# Substitutions in a minibinder against ribosomal protein uS7

The target is bacterial small ribosomal subunit protein uS7: MIMVDGKKSVAESVLYGALDIIDGKGKGDPVEVMEQALDNVSPMVEVKSRRVGGATYQVPIEVRPVRRQALAMRWLIDASRNRGEKSMVAKLAAELMDASESRGSAVKKREDTHRMAEANKAFAHFRW

The starting binder is: ESEEERLERTERGLDPEVVRRFERGYRRLAREAEREFRRIARVESPEEAERQMEELQHYTRRNLGRLRAPLFSEVLWIEMSPEENAERARRLRQ

Predicted structure:
């Protein structure tokens, strides 16, 4: 007998409940909606702080594959929490649908991170 | 707690078995897609090749989503607060 911890089961119910809401919108396979949202939110780079000579710089670094997935998922969860819908299940469903269409706070977080990385690359020539 | 420390904590908290299954499945899916792409490149009819490429894209997206769902559940579990988890567990018992 495999009994799922009630806490882990809660997280699974939130995710699959959100997929059920998406399914009810009649937009095709909710798993594909989730995949598109994750793809749209996946970061290409991450900005980390580095200290050189007493000054702090933000430097882009390549994001490892699993870390990239975890970061995208975290951004979606954080964005979901800030939404106004009445339950976490409803919040996550709405954010996933928005992100799949390149909208929402998670996609904006990715865009802001990408823009910051581009700016830092422009200054790499003037290292101090 | 900094954002970097939070992300590192999330990575450490992922079930190694879930991560390993995701990585293996992703590599398998990538190899399947590569093999199918090369086969379709040899299909003589442009219309048939286009149809088969669309089918490959659909297959690949669906299977990638299925690989990502268990990982997403893990991250969701780690990022949910203990109080949120406890309340939802009580509601599931009803």
């Amino acid at each position: 007998m495999i009994m799922v911890d009630g806490k882990k089961s809660v997280a699974e119910s939130v995710l699959y409940g959100a997929l059920d809401i998406i399914d009810g919108k009649g937009k095709g396979d909710p798993v594909e909606v989730m995949e598109q949202a994750l793809d749209n939110v996946s970061p290409m780079v991450e900005v980390k702080s580095r200290r050189v000579g007493g000054a702090t710089y933000q430097v882009p670094i390549e994001v490892r594959p699993v870390r990239r997935q975890a970061l995208a998922m975290r951004w979606l969860i954080d964005a979901s929490r800030n939404r106004g819908e009445k339950s976490m299940v409803a919040k996550l469903a709405a954010e996933l649908m928005d992100a799949s269409e390149s909208r929402g706070s998670a996609v904006k977080k990715r865009e802001d991170t990408h823009r910051m990385a581009e700016a830092n690359k422009a200054f790499a020539h003037f290292r101090w | 707690e900094s954002e970097e420390e939070r992300l590192e904590r999330t990575e450490r908290g992922l079930d190694p078995e879930v991560v390993r299954r995701f990585e293996r499945g992703y590599r398998r899916l990538a190899r399947e897609a590569e093999r199918e792409f090369r086969r379709i490149a040899r299909v003589e009819s442009p219309e048939e090749a286009e149809r088969q490429m669309e089918e490959l894209q659909h297959y690949t997206r669906r299977n990638l989503g299925r690989l990502r769902a268990p990982l997403f559940s893990e991250v969701l579990w780690i990022e949910m607060s203990p109080e949120e988890n406890a309340e939802r567990a009580r509601r599931l018992r009803q």

All structures and effects on binding are computed from a model's assessment of the interface, not measured.

## Helices 1 and 3: charged side chains and their neighbors

Problem: What does R62N, in binder helix 3, do to the starting design, our baseline?

Solution: Predicted binding stays about the same. Arg62 forms salt bridges with target Asp29 and Glu32, whereas Asn62 only hydrogen-bonds to Asp29, so the positive charge appears dispensable. The baseline is kept.

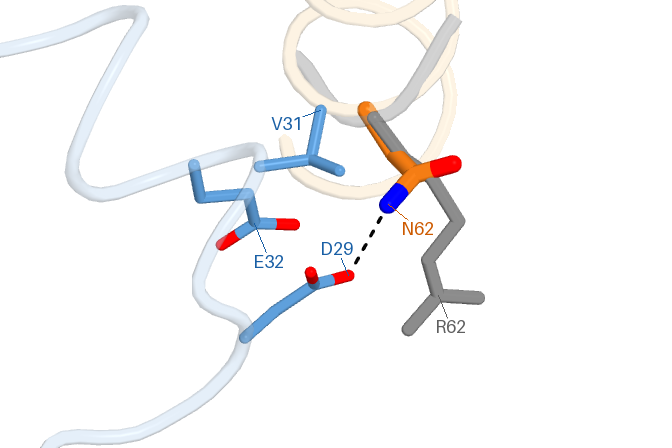
R62N near target Asp29, Val31 and Glu32, with the old side chain gray, the new one orange and target residues blue. Throughout, dashed lines are the polar contacts of just the one model drawn; some don't hold up in repeat predictions, and the text doesn't count them.

Problem: How does shortening an acid in binder helix 1 with E11D affect the interface?

Solution: The modelled interaction holds steady, and the baseline stands. Glu11 pairs with target Arg64 and Arg67, while Asp11 hardly reaches Arg67. These salt bridges seem to add little.

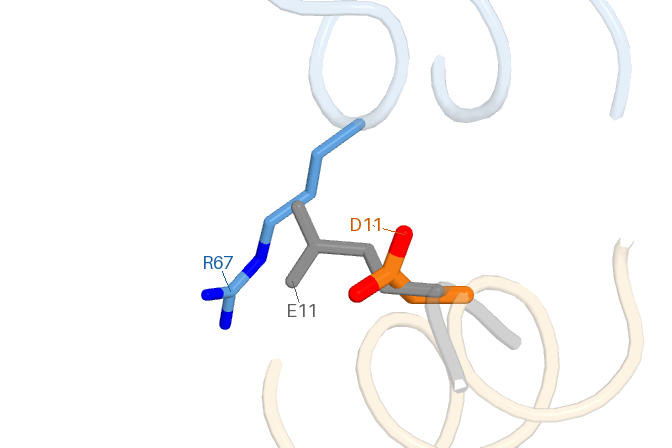
E11D beside target Arg67.

Problem: What follows when R6W puts an aromatic ring on binder helix 1?

Solution: Little changes in predicted binding, so Arg6 stays. It pairs with target Asp78 but also sits near the positive Arg74 and Arg81. Trp6 instead lies against target Ala70, Leu71 and Arg74. Losing attraction and repulsion together may roughly cancel out.

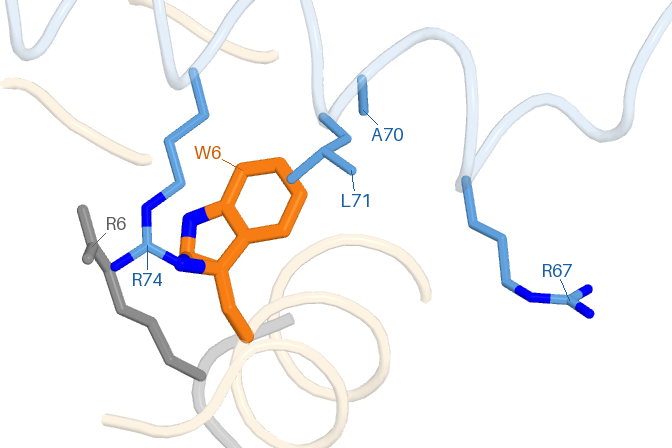
R6W with target Arg67, Ala70, Leu71 and Arg74.

Problem: How does L64Y, in binder helix 3, compare with the baseline?

Solution: It is predicted to impair binding and is dropped. Both leucine and tyrosine rest against target Glu35. Nearby, the binder gains polar contacts with target Glu35 and Asp39, while its Leu71 leaves target Gln69. These changes do not clearly explain the decline.

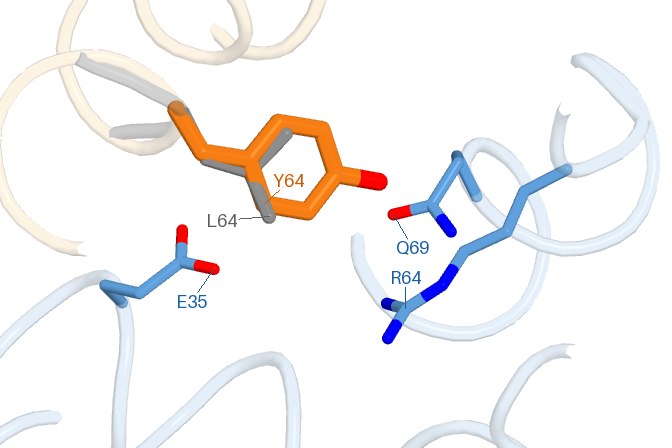
L64Y with target Glu35, Arg64 and Gln69.

Problem: E4K reverses a charge in binder helix 1. What is the effect?

Solution: The mutant is predicted to bind about as well as the baseline, which is retained. Glu4 touches target Lys48 and pairs with Arg67, whereas Lys4 finds no lasting partner. This salt bridge also looks optional.

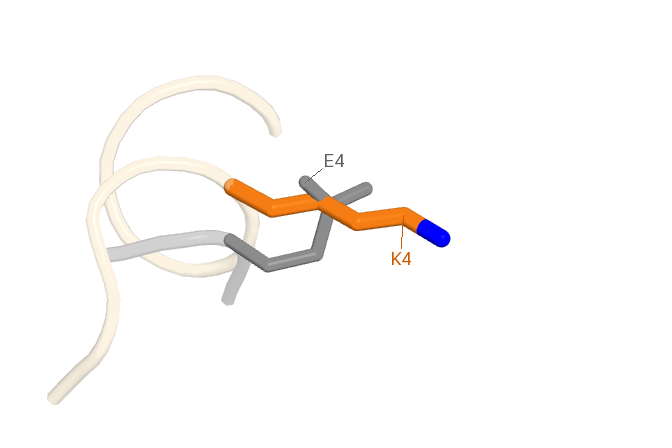
E4K, with no target residue close enough to be drawn.

Problem: What happens with a small, branched side chain in binder helix 1, as in R6V?

Solution: Modelled binding is again similar, and valine is not adopted. Arg6's attraction to target Asp78 and its proximity to target arginines give way to contact with target Leu71. The position evidently tolerates very different sizes.

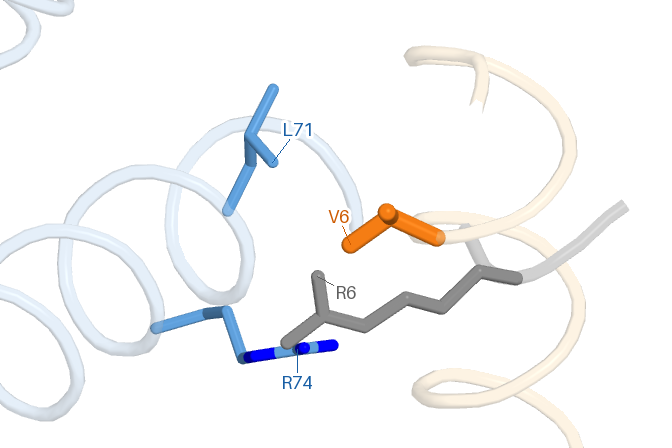
R6V near target Leu71 and Arg74.

## Helix 3 against the target's helices

Problem: How does the interface respond to V75D in binder helix 3?

Solution: The modelled interaction gets far weaker, and the substitution is rejected. Val75 sits against target Ala70 and Met73. The mutant cannot be placed reliably, so its contacts are unknown. A likely cause is the cost of stripping water from a carboxylate to bury it on a nonpolar surface.

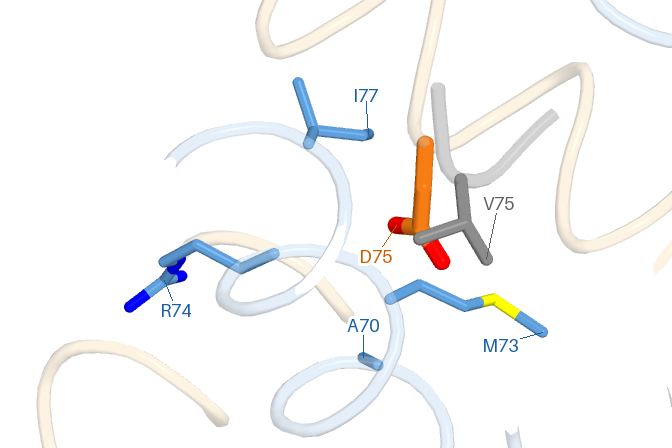
V75D with target Ala70, Met73, Arg74 and Ile77.

Problem: On the same binder helix, S73V replaces a polar side chain with a nonpolar one. What results?

Solution: S73V is predicted to improve binding and joins the baseline. Ser73 only grazes target Ala11, Glu12, Leu15 and Tyr16, while Val73 settles against Ala11, Glu12 and Leu15. Its methyl groups probably fill space along this target helix that serine leaves open.

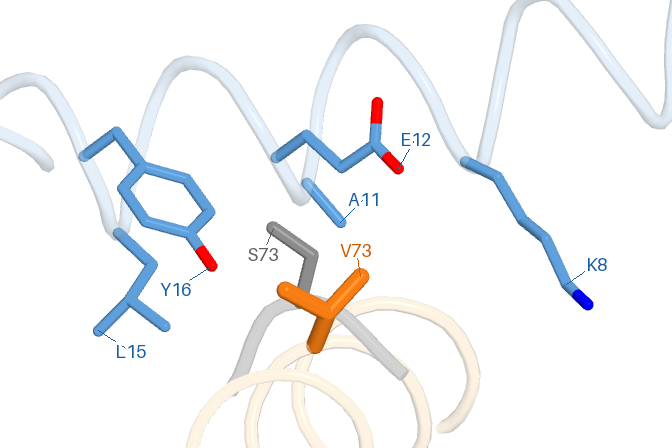
S73V with target Lys8, Ala11, Glu12, Leu15 and Tyr16.

Problem: With Val73 in place, what does G65F do in binder helix 3?

Solution: Predicted binding is essentially level, so Gly65 remains. Glycine skims target Val31, Met34 and Glu35; phenylalanine presses against these plus Tyr16 and Leu19. However, the binder shifts, rearranging contacts on its helices 1 and 2, which may offset the added packing.

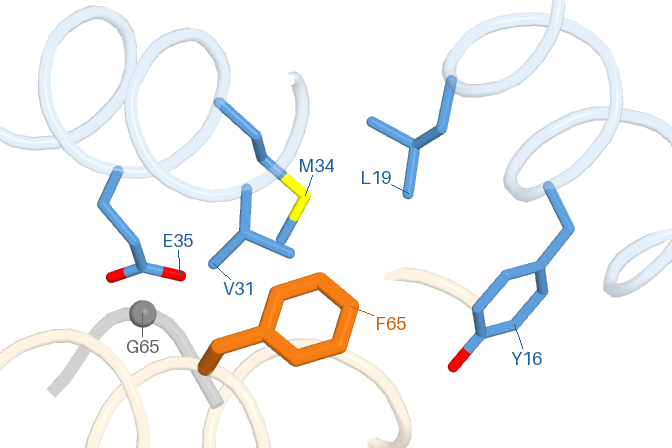
G65F among target Tyr16, Leu19, Val31, Met34 and Glu35.

## Helices 1 and 2

Problem: Back in binder helix 1, how does R6H fare?

Solution: It leaves the modelled interaction much as it was and is not kept. His6 still lies against target Arg74 and now hydrogen-bonds to it, but lacks Arg6's salt bridge to target Asp78. Arginine, tryptophan, valine and histidine all seem acceptable here.

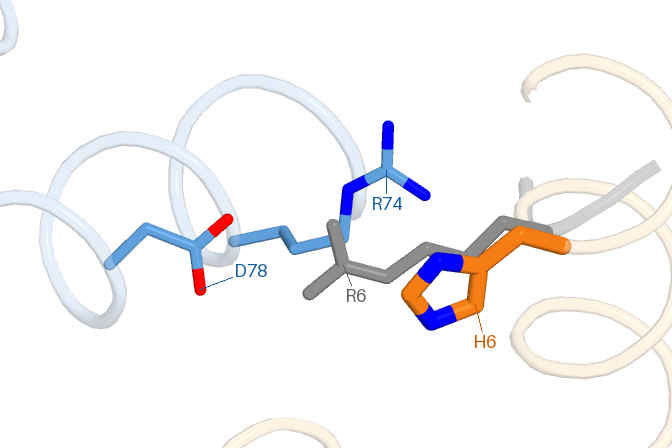
R6H beside target Arg74 and Asp78.

Problem: What comes of removing a ring from binder helix 2 with F37V?

Solution: No clear change in binding is predicted, and the baseline stands. Phe37 covers Arg50, Val52 and Val59 on the target's strands. Val37 keeps Arg50 and Val59, suggesting that its contact with Val52 can be spared.

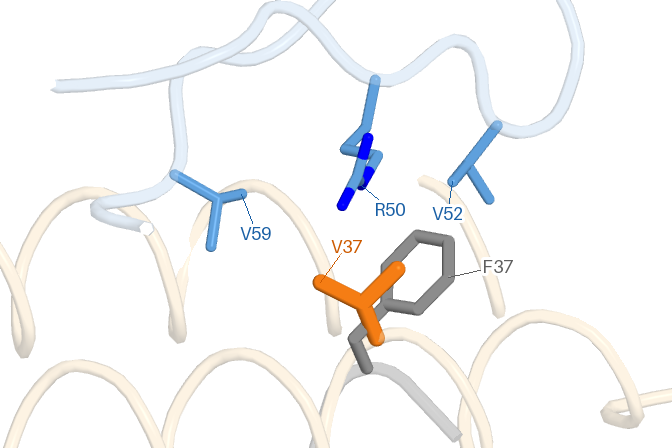
F37V with target Arg50, Val52 and Val59.

## Helices 3 and 4

Problem: R88E reverses a charge in binder helix 4. How does the mutant compare?

Solution: The modelled interaction gets stronger, and R88E is carried forward with S73V. In the baseline, Arg88 has no stable target partner. Glu88 nestles against target Val14 and Met88 and hydrogen-bonds to the Met88 backbone, plausibly because a carboxylate can accept a bond from an exposed amide. Binder Glu84 also pairs with target Arg81, and binder Arg91 reaches target Lys86 and Ser87, suggesting a better seated helix.

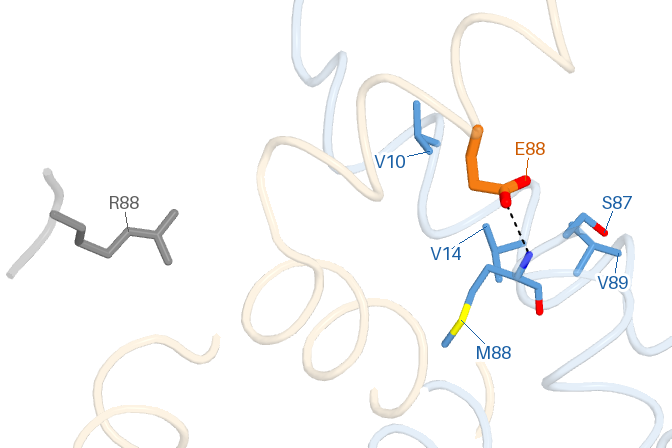
R88E with target Val10, Val14, Ser87, Met88 and Val89.

Problem: What is the effect of removing a charge from binder helix 3 with R68Q?

Solution: Binding is predicted to improve, making this mutant the baseline. Gln68 gives up arginine's salt bridge to target Glu35, preserves the contact with Leu38 and the hydrogen bond to Gln69, and adds contact with Met73. A shorter, neutral side chain may suit this partly nonpolar spot better.

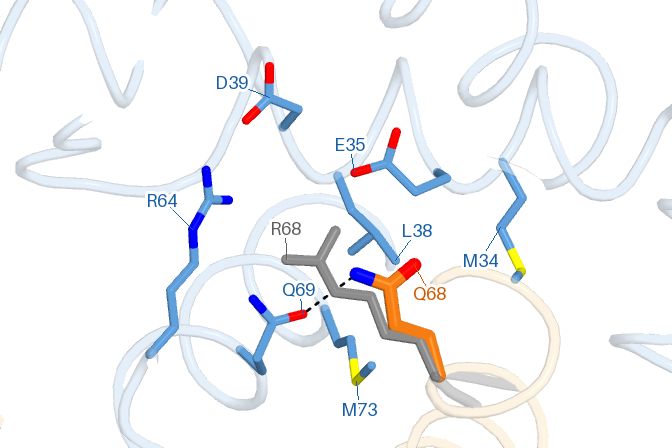
R68Q with target residues including Glu35, Leu38, Gln69 and Met73.

Problem: Next along binder helix 3, what does the more flexible side chain of L71M do?

Solution: Computed binding hardly moves, so Leu71 stays. Both side chains touch target Met73, and methionine also reaches target Val66. The extra reach brings no evident benefit.

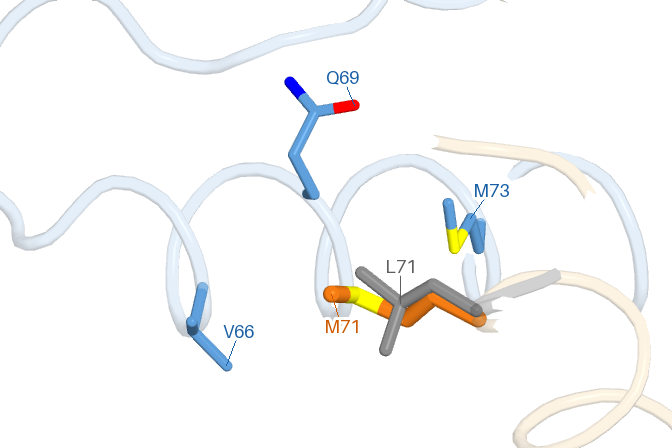
L71M near target Val66, Gln69 and Met73.

Problem: E79W exchanges an acid for a large ring at the end of binder helix 3. What happens?

Solution: The modelled interaction gets weaker, and Glu79 is retained. Both residues lie against target Arg74 and Ile77 and make a backbone hydrogen bond to Arg81, so local contacts do not explain the result. An acid may simply suit the flanking arginines better.

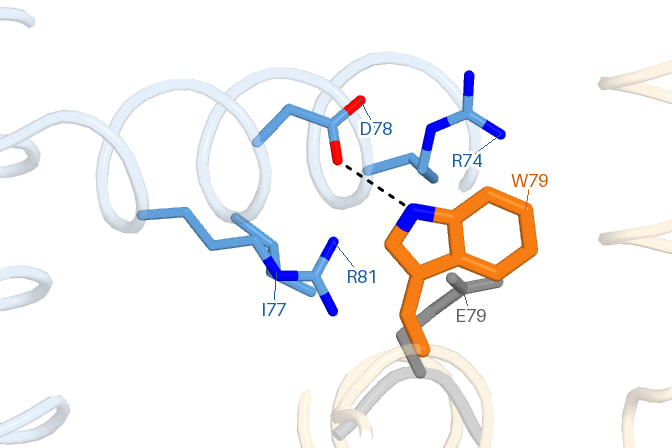
E79W with target Arg74, Ile77, Asp78 and Arg81.

Problem: How does added bulk from A89V affect binder helix 4?

Solution: Predicted binding is about unchanged, and the substitution is left out. Like alanine, Val89 only brushes target Val10, while binder Leu92 loses its contact with that residue.

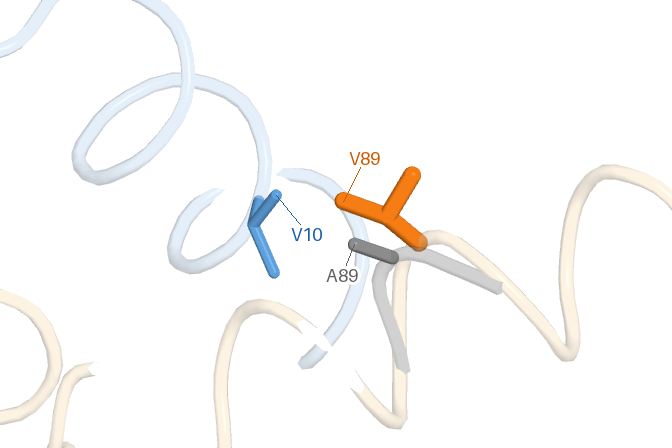
A89V beside target Val10.

## The whole interface

The best design combines S73V, R88E and R68Q and is predicted to bind far better than the start: ESEEERLERTERGLDPEVVRRFERGYRRLAREAEREFRRIARVESPEEAERQMEELQHYTRRNLGRLQAPLFVEVLWIEMSPEENAEEARRLRQ

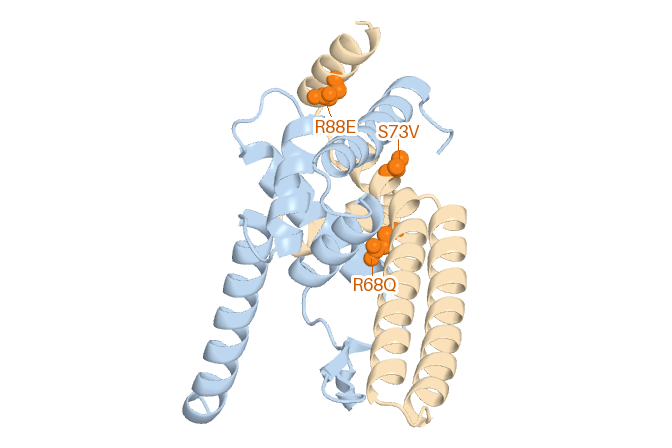
The final complex, with the target pale blue, the binder pale orange and side chains that differ from the start as orange spheres.

The predictions favor a nonpolar center on binder helix 3. Val73 meets target Ala11 and Leu15, and Val75 meets target Ala70, Met73 and Ile77. Binder Phe72 and Leu76 pack alongside them, although neither is varied here.

Around this center, the predictions favor well-placed polar groups on the binder: neutral Gln68 beside target Gln69 and Met73, Glu88 at the target Met88 backbone, and Glu79 near target Arg74 and Arg81. Binder positions 4, 6, 11, 37 and 62 tolerate the substitutions tried, and extra contact at 65 or 71 brings no clear gain.

The modelled results argue most strongly against an acid at binder position 75, and also against tyrosine at 64 and tryptophan at 79.